# A nanobody against a YdcH family protein, one substitution at a time

The target is a YdcH family protein from Thaumasiovibrio.

Target sequence: MLGEKHDLVTDFPHFSERIAEMRQQNADFKEMSQQYDDLDKQIRVLELNDSPISDMAFNRLKKHRAHLKDRLYHMLTH

Starting nanobody, numbered sequentially along the chain: QVQLVESGGGLVQPGRSLRLSCAASGYPVIFIYMAWYRQAPGKQRELVASIKIDGSTNYADSVKGRFTISRDNGKNTVYLQMNSLKPEDTAVYYCNVRFYDYWGQGTQVTVSS

Every structure and every effect reported here is computed, not measured: each effect rests on how a structure prediction model scores the interface.

## I53->F

I53 sits in CDR2, and the first design exchanges its branched aliphatic side chain for a larger aromatic one, I53->F. Does the extra bulk help?

Result: computed binding holds about level, so the starting nanobody stays the incumbent. In the incumbent, I53 packs against target residues D38 and Q42; F53 keeps only Q42. Nearby, the binder's K52 gains packing on target E31, while P28 loses its contact with target A57. These small exchanges may simply offset one another.

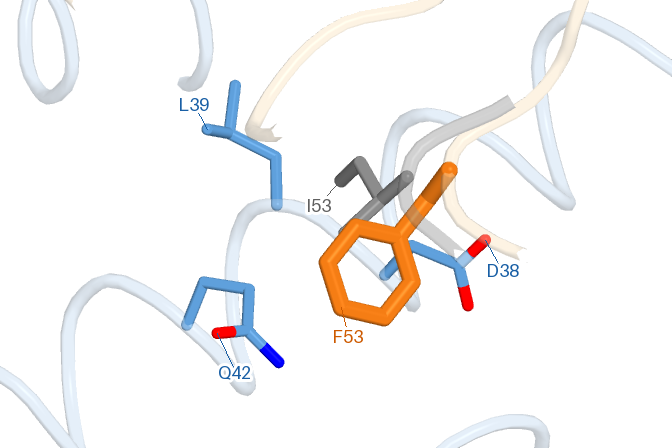
Close-up of I53->F, with the old side chain in gray, the new one in orange and target residues D38, L39 and Q42 in blue. Here and below, any dashes link polar atoms that lie close in one sampled model; the text counts only contacts that most of the models share.

## D101->Y

D101 lies in CDR3. What if its short, negatively charged side chain gives way to a large aromatic one, D101->Y?

Result: no clear change in computed binding, and the incumbent is kept. D101 makes only slight contact with target H67 and R71, and Y101 finds no lasting contact with the target at all. With so little at stake on either side, a level outcome is unsurprising.

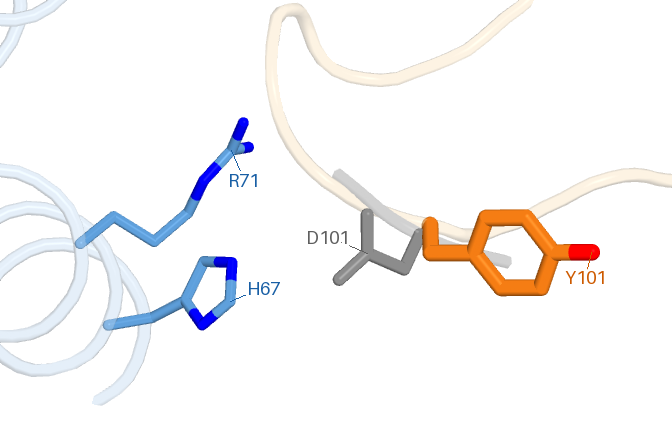
Close-up of D101->Y beside target residues H67 and R71.

## Y100->R

Next door in CDR3 is Y100. Can a long, positively charged side chain take the place of its aromatic ring, Y100->R?

Result: computed binding goes down, and the incumbent stands. Y100 has just a light touch on target H64. The model cannot place the arginine design reliably, so no new contacts can be read from it. Losing the aromatic ring may be part of the cost, though the slight original contact hardly accounts for it.

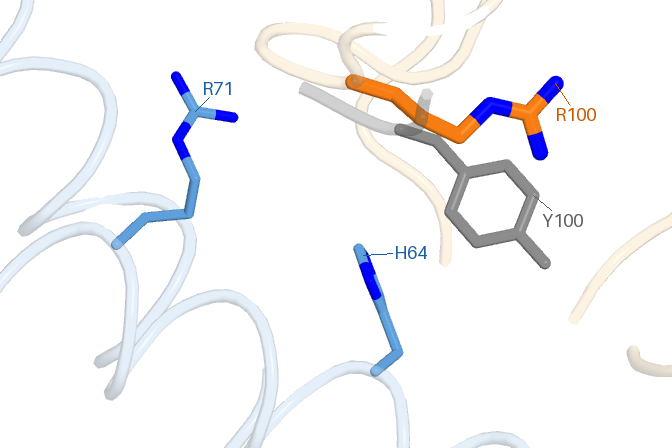
Close-up of Y100->R with target residues H64 and R71.

## I32->F

I32 belongs to CDR1. Would an aromatic ring serve better there than an aliphatic chain, I32->F?

Result: computed binding goes up, and the design carrying F32 becomes the incumbent. I32 only grazes target L39, L61 and H64, whereas F32 packs properly on L61 and H64. Two binder neighbors give something up: Y27 its packing on target R60, and P28 its packing on target A57. The likely gain is a broad, nonpolar ring set against a leucine and a histidine.

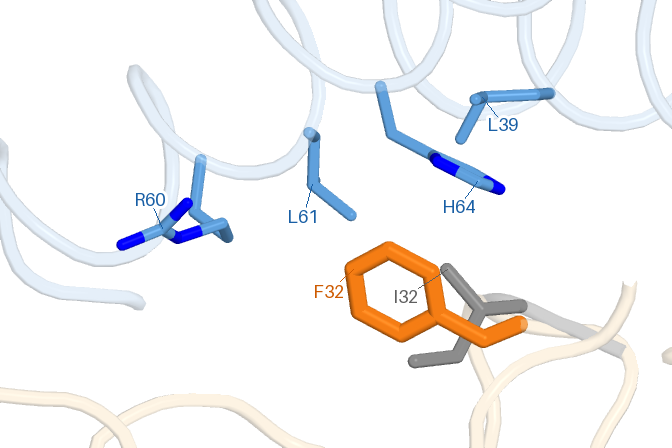
Close-up of I32->F with target residues L39, R60, L61 and H64.

## R98->P

R98 is a charged residue in CDR3. What becomes of the interface when a rigid, uncharged proline replaces it, R98->P?

Result: computed binding goes down by a wide margin, and the incumbent remains. R98 forms a salt bridge with target D28 and E31, and its backbone hydrogen bonds to target Q35. Proline has no charge with which to answer those two acids, which probably explains much of the loss. The variant has no dependable predicted placement.

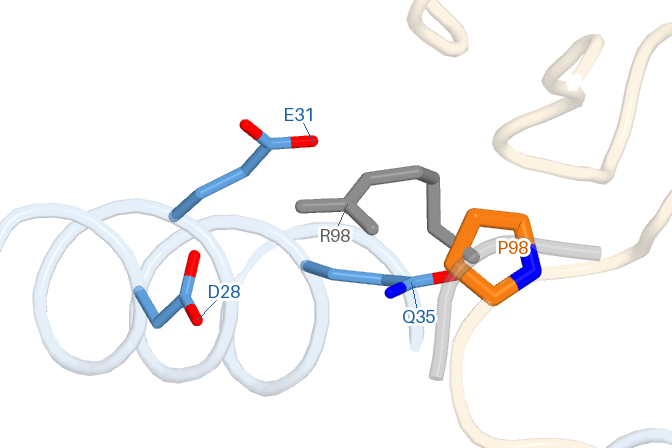
Close-up of R98->P, the variant laid onto the earlier design's pose, with target residues D28, E31 and Q35.

## F32->L

Return to CDR1, where F32 now packs on target L61 and H64. Is any greasy side chain of fair size good enough, or does the ring matter? The test is F32->L.

Result: a large drop in computed binding, so F32 stays. Leucine is nonpolar too, yet the model no longer settles on a trustworthy arrangement. Because leucine keeps the greasy character but not the ring, aromaticity looks like the missing ingredient.

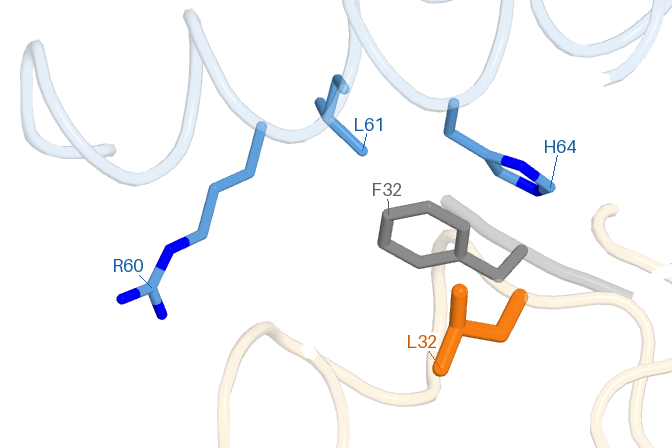
Close-up of F32->L with target residues R60, L61 and H64.

## R98->N

Asparagine is polar but neutral. Can it stand in for the CDR3 arginine, R98->N?

Result: computed binding again goes down sharply, and the incumbent is unchanged. The arginine's salt bridge with target D28 and E31 cannot be rebuilt by a side chain without a charge, so polarity alone seems insufficient. The predicted pose is too uncertain to say what N98 touches.

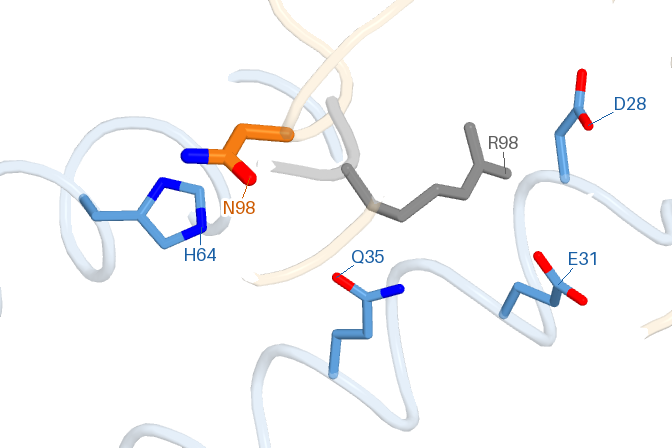
Close-up of R98->N with target residues D28, E31, Q35 and H64.

## Y33->F

Y33 in CDR1 differs from phenylalanine by a single hydroxyl group. How much can that one group be worth, Y33->F?

Result: a great deal, it appears, for computed binding goes far down and the incumbent keeps Y33. Its side chain hydrogen bonds to target D38 and to the backbone of target Q34 and Q35, while its ring packs on E31, Q34, Q35 and D38. Its own backbone also bonds to Q35. Phenylalanine keeps a ring but cannot make the side-chain hydrogen bonds, the probable source of the loss. No reliable pose emerges for the variant.

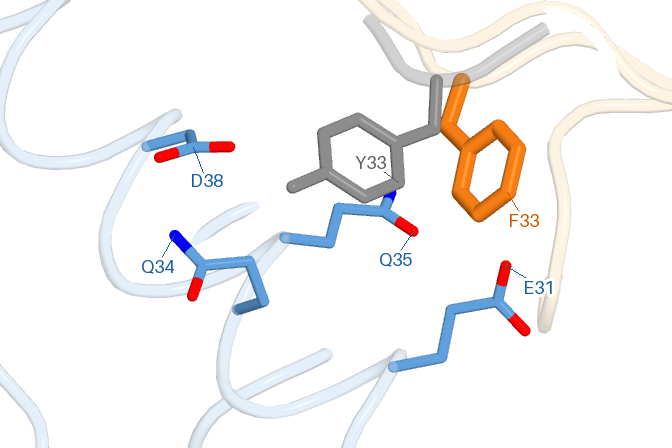
Close-up of Y33->F with target residues E31, Q34, Q35 and D38.

## V97->I

V97 opens the contact-making stretch of CDR3. Does one more carbon on this aliphatic side chain make a difference, V97->I?

Result: computed binding goes up, and the design with I97 alongside F32 is the new incumbent. Both valine and isoleucine pack on target H64, so the partner is the same. Elsewhere in the binder, Y27 regains packing on target R60 and P28 on target A57, while the backbone of Y33 gives up its hydrogen bond to target Q35. The slightly larger nonpolar surface may suit this spot.

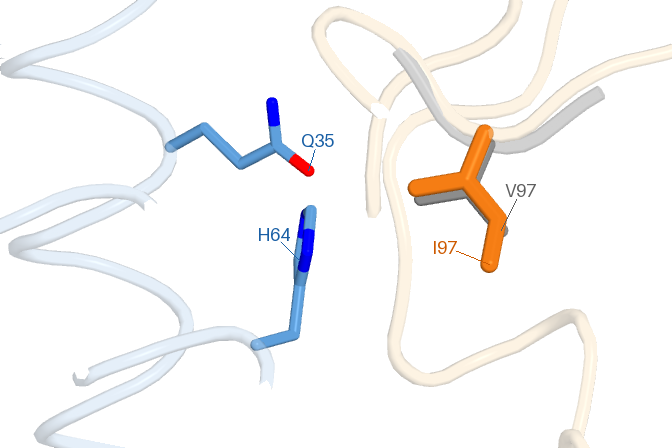
Close-up of V97->I with target residues Q35 and H64.

## R98->H

Histidine is polar, aromatic and sometimes charged. Is that close enough to arginine in CDR3, R98->H?

Result: no, computed binding goes down heavily and R98 is retained. This time the contacts can be compared. H98 packs on target E31 and keeps the backbone hydrogen bond to target Q35, but the salt bridge with D28 and E31 is gone. The binder's P28 also loses target A57. With the backbone bond intact, the missing salt bridge is the likelier reason for the fall.

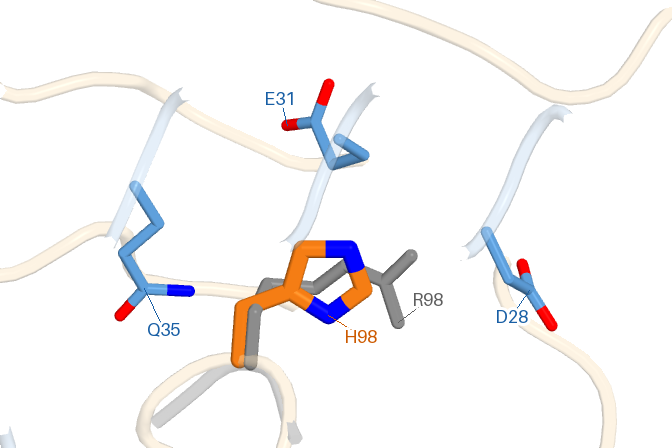
Close-up of R98->H with target residues D28, E31 and Q35.

## F32->V

What if the CDR1 ring shrinks to a compact branched side chain, F32->V?

Result: computed binding goes down, though less severely than with leucine here, and the incumbent holds. F32 packs on target L61 and H64; V32 merely brushes Q35, L61 and H64. Around it, the binder's Y27 gains packing on H64, and the backbone of Y33 recovers its hydrogen bond to Q35. Against that, the backbone of F99 loses a bond to target H67, and Y100 loses its packing on H64. Valine is probably too small, and lacks the ring, to cover this patch.

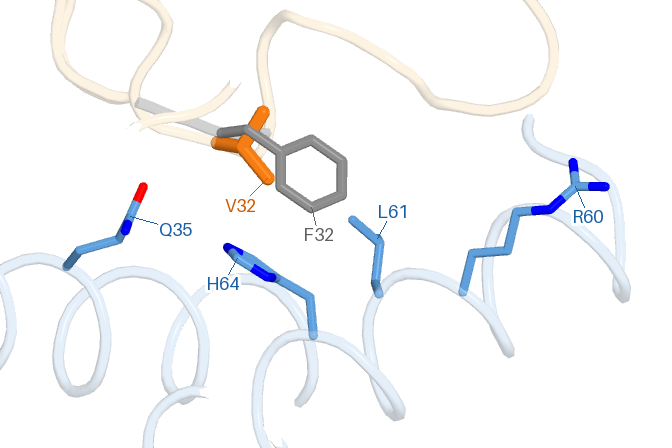
Close-up of F32->V with target residues Q35, R60, L61 and H64.

## F32->Y with Y33->F

Two neighbors in CDR1 change together here: F32->Y adds a hydroxyl at one position, and Y33->F removes one at the next. Can a hydroxyl be moved one step along the loop?

Result: computed binding goes far down, and neither substitution is adopted. In the incumbent, F32 packs on target L61 and H64, while Y33 packs on E31, Q34, Q35 and D38 and hydrogen bonds to D38. The pair yields no trustworthy pose. Y33->F alone is already very costly in the earlier incumbent, so it may account for much of this; what F32->Y contributes stays unknown.

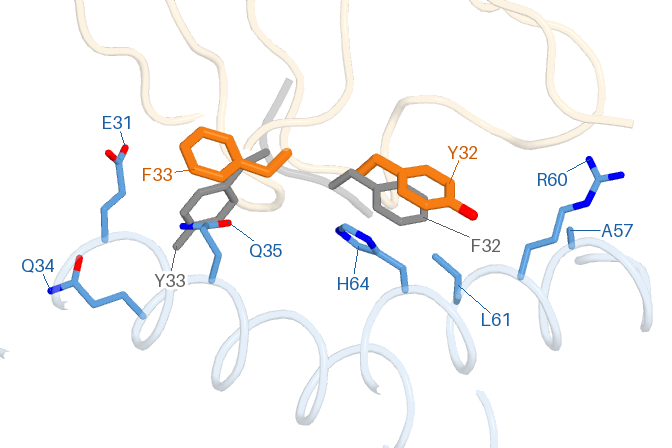
Close-up of F32->Y and Y33->F with target residues E31, Q34, Q35, A57, R60, L61 and H64.

## F32->R

Could a long, positively charged side chain replace the ring at position 32, F32->R?

Result: a steep fall in computed binding, with the incumbent left in place. F32 rests on target L61 and H64, and R60 is close by. Arginine brings a charge that a nonpolar leucine cannot satisfy, and it abandons the aromatic ring, so a poor fit is plausible. The model gives no firm position for R32.

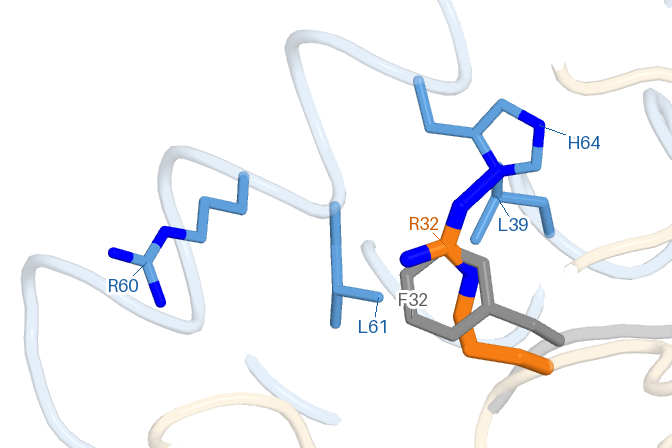
Close-up of F32->R with target residues L39, R60, L61 and H64.

## Y100->L

Y100 in CDR3 now packs on target H64. Will a nonpolar side chain without a ring do the same job, Y100->L?

Result: computed binding goes down, and Y100 stays. Oddly, L100 keeps H64 and adds packing on target H67, so the contacts do not explain the decline. The loss of the aromatic ring, shared with the arginine variant at this position, is one possible reason.

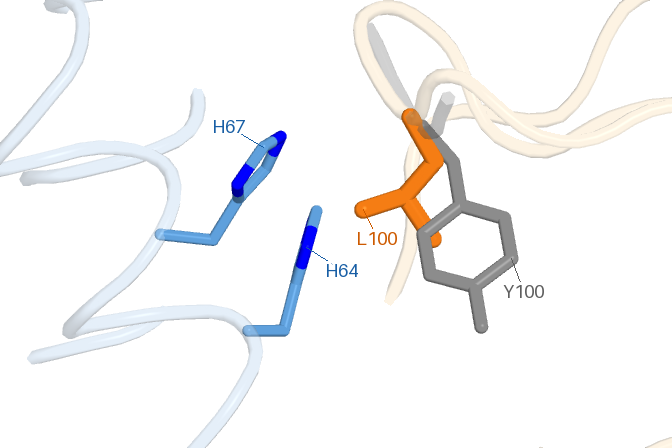
Close-up of Y100->L with target residues H64 and H67.

## G26->D

G26 stands at the start of CDR1 and has no side chain beyond a hydrogen. What does adding an acidic one do, G26->D?

Result: computed binding is essentially unchanged, and the incumbent continues with G26. The glycine's backbone hydrogen bonds to target R60. With D26 that bond disappears, and the new side chain packs on target M56 instead. One modest contact seems to stand in for another.

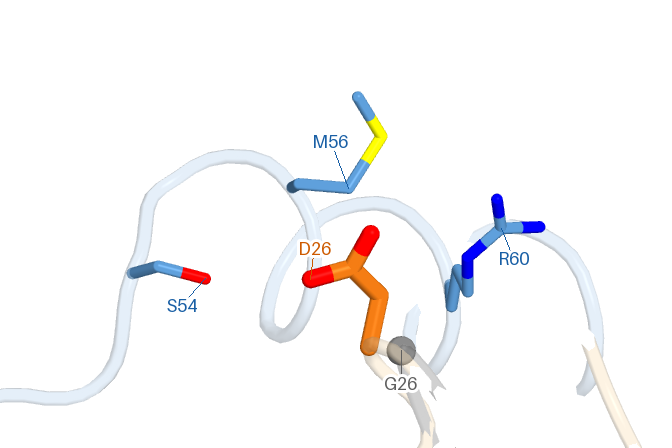
Close-up of G26->D with target residues S54, M56 and R60.

## F32->S

How does the patch at position 32 respond to a side chain that is both small and polar, F32->S?

Result: computed binding goes down by a large amount, and F32 remains in the incumbent. Serine has neither the size nor the nonpolar ring with which F32 packs on target L61 and H64, a likely reason for the loss. Its own contacts cannot be read, since the predicted pose is unreliable.

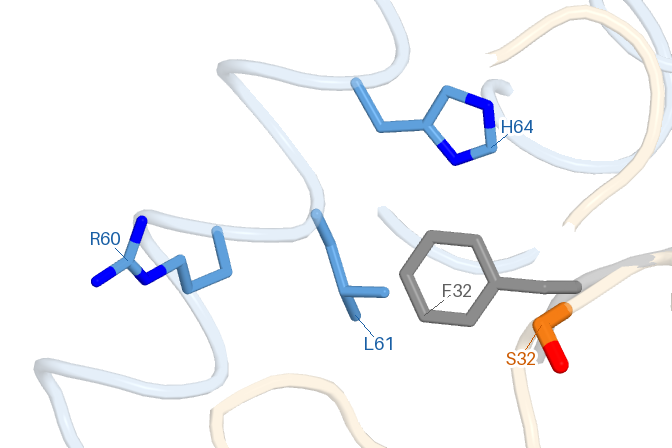
Close-up of F32->S with target residues R60, L61 and H64.

## F31->Y with I53->S

This design changes two loops at once. In CDR1, F31->Y adds a hydroxyl to a ring; in CDR2, I53->S trades a nonpolar side chain for a small polar one. What does the pair do?

Result: computed binding goes up, and both substitutions enter the incumbent. F31 packs on target Q42, L46 and L61; Y31 holds all three and adds target I53. The binder's own residue 53 moves the other way, from packing on target D38 and Q42 to barely reaching them. The backbone of Y33 also regains its hydrogen bond to target Q35. The wider reach of Y31 may help, but neither change is tested alone, so the credit cannot be divided.

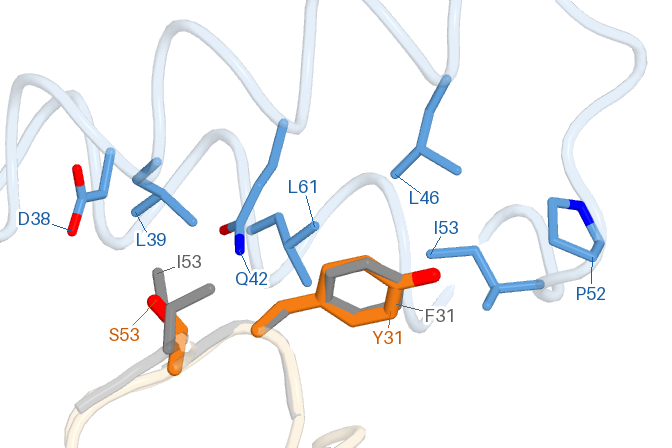
Close-up of F31->Y and I53->S with target residues D38, L39, Q42, L46, P52, I53 and L61.

## F32->E with F99->D

Now two aromatic residues become acids together: F32->E in CDR1 and F99->D in CDR3. Does the target accept negative charge in their place?

Result: computed binding goes far down, and the incumbent keeps both rings. F32 packs on target L61 and H64. F99 packs on D28, E31, M32, L68 and R71, with backbone hydrogen bonds to H67 and R71. Putting an acid near target D28 and E31 invites repulsion, and both swaps discard nonpolar surface. The variant has no dependable pose, and the two losses cannot be separated.

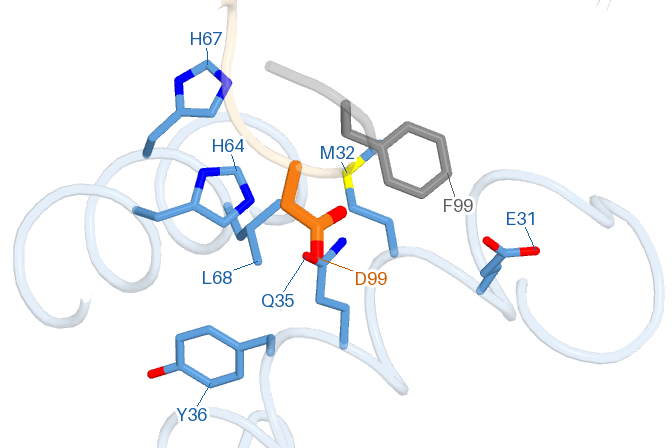
Close-up of F99->D, the variant laid onto the earlier design's pose, with target residues E31, M32, Q35, Y36, H64, H67 and L68.

## D54->G

D54 is a CDR2 residue. What happens when its charged side chain is removed altogether, D54->G?

Result: computed binding stays about where it is, and D54 is kept. Neither the aspartate nor the glycine has a lasting contact with the target, which fits the flat response.

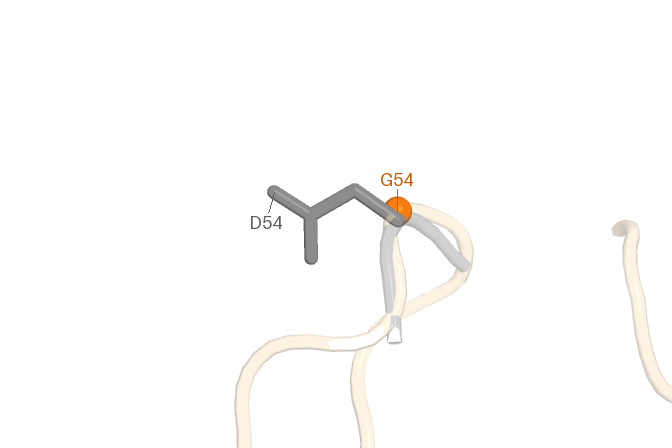
Close-up of D54->G, where no target residue is close enough to be drawn.

## The best design

The overall best is the incumbent carrying F31->Y, I32->F, I53->S and V97->I. Its computed binding is far above that of the starting nanobody, though the model is only moderately confident in the interface.

Final sequence: QVQLVESGGGLVQPGRSLRLSCAASGYPVIYFYMAWYRQAPGKQRELVASIKSDGSTNYADSVKGRFTISRDNGKNTVYLQMNSLKPEDTAVYYCNIRFYDYWGQGTQVTVSS

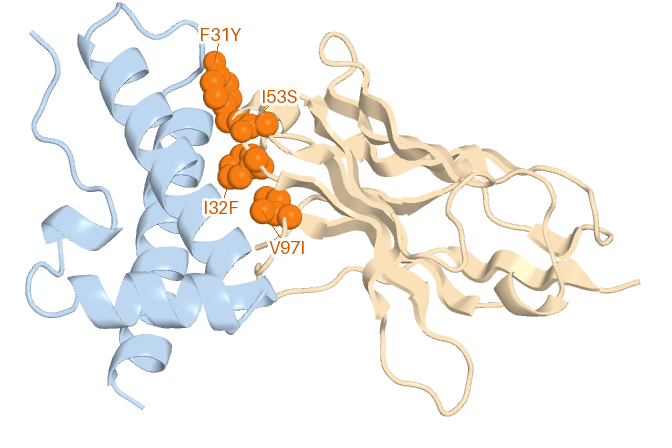
The whole final complex, with the target in pale blue, the binder in pale orange and the side chains that differ from the start as orange spheres.

## What this target wants from a binder

The predictions favor a binder whose CDR1 and CDR3 carry most of the interface. At position 98 they favor arginine, facing target D28 and E31: proline, asparagine and histidine all lose heavily, and all lack its lasting positive charge. At position 33 they favor tyrosine, whose ring and hydroxyl both meet the target around Q34, Q35 and D38.

Position 32 calls for an aromatic ring against target L61 and H64. Phenylalanine is favored over isoleucine, leucine, valine, serine and arginine; tyrosine is tried only alongside Y33->F, so it remains open. Position 97 prefers isoleucine to valine beside H64. Tyrosine is the best of the three residues tried at position 100, though the contacts do not fully show why.

F99 covers a broad patch of the target and looks worth keeping, but its only test comes paired with a change at 32. Tyrosine at 31 and serine at 53 are favored as a pair, with their separate shares unknown. Positions 26, 54 and 101 tolerate the single changes tried, although the final model does pair D101 with target R71.

What to avoid, on these predictions, is giving up the charge at 98, the hydroxyl at 33 or the ring at 32.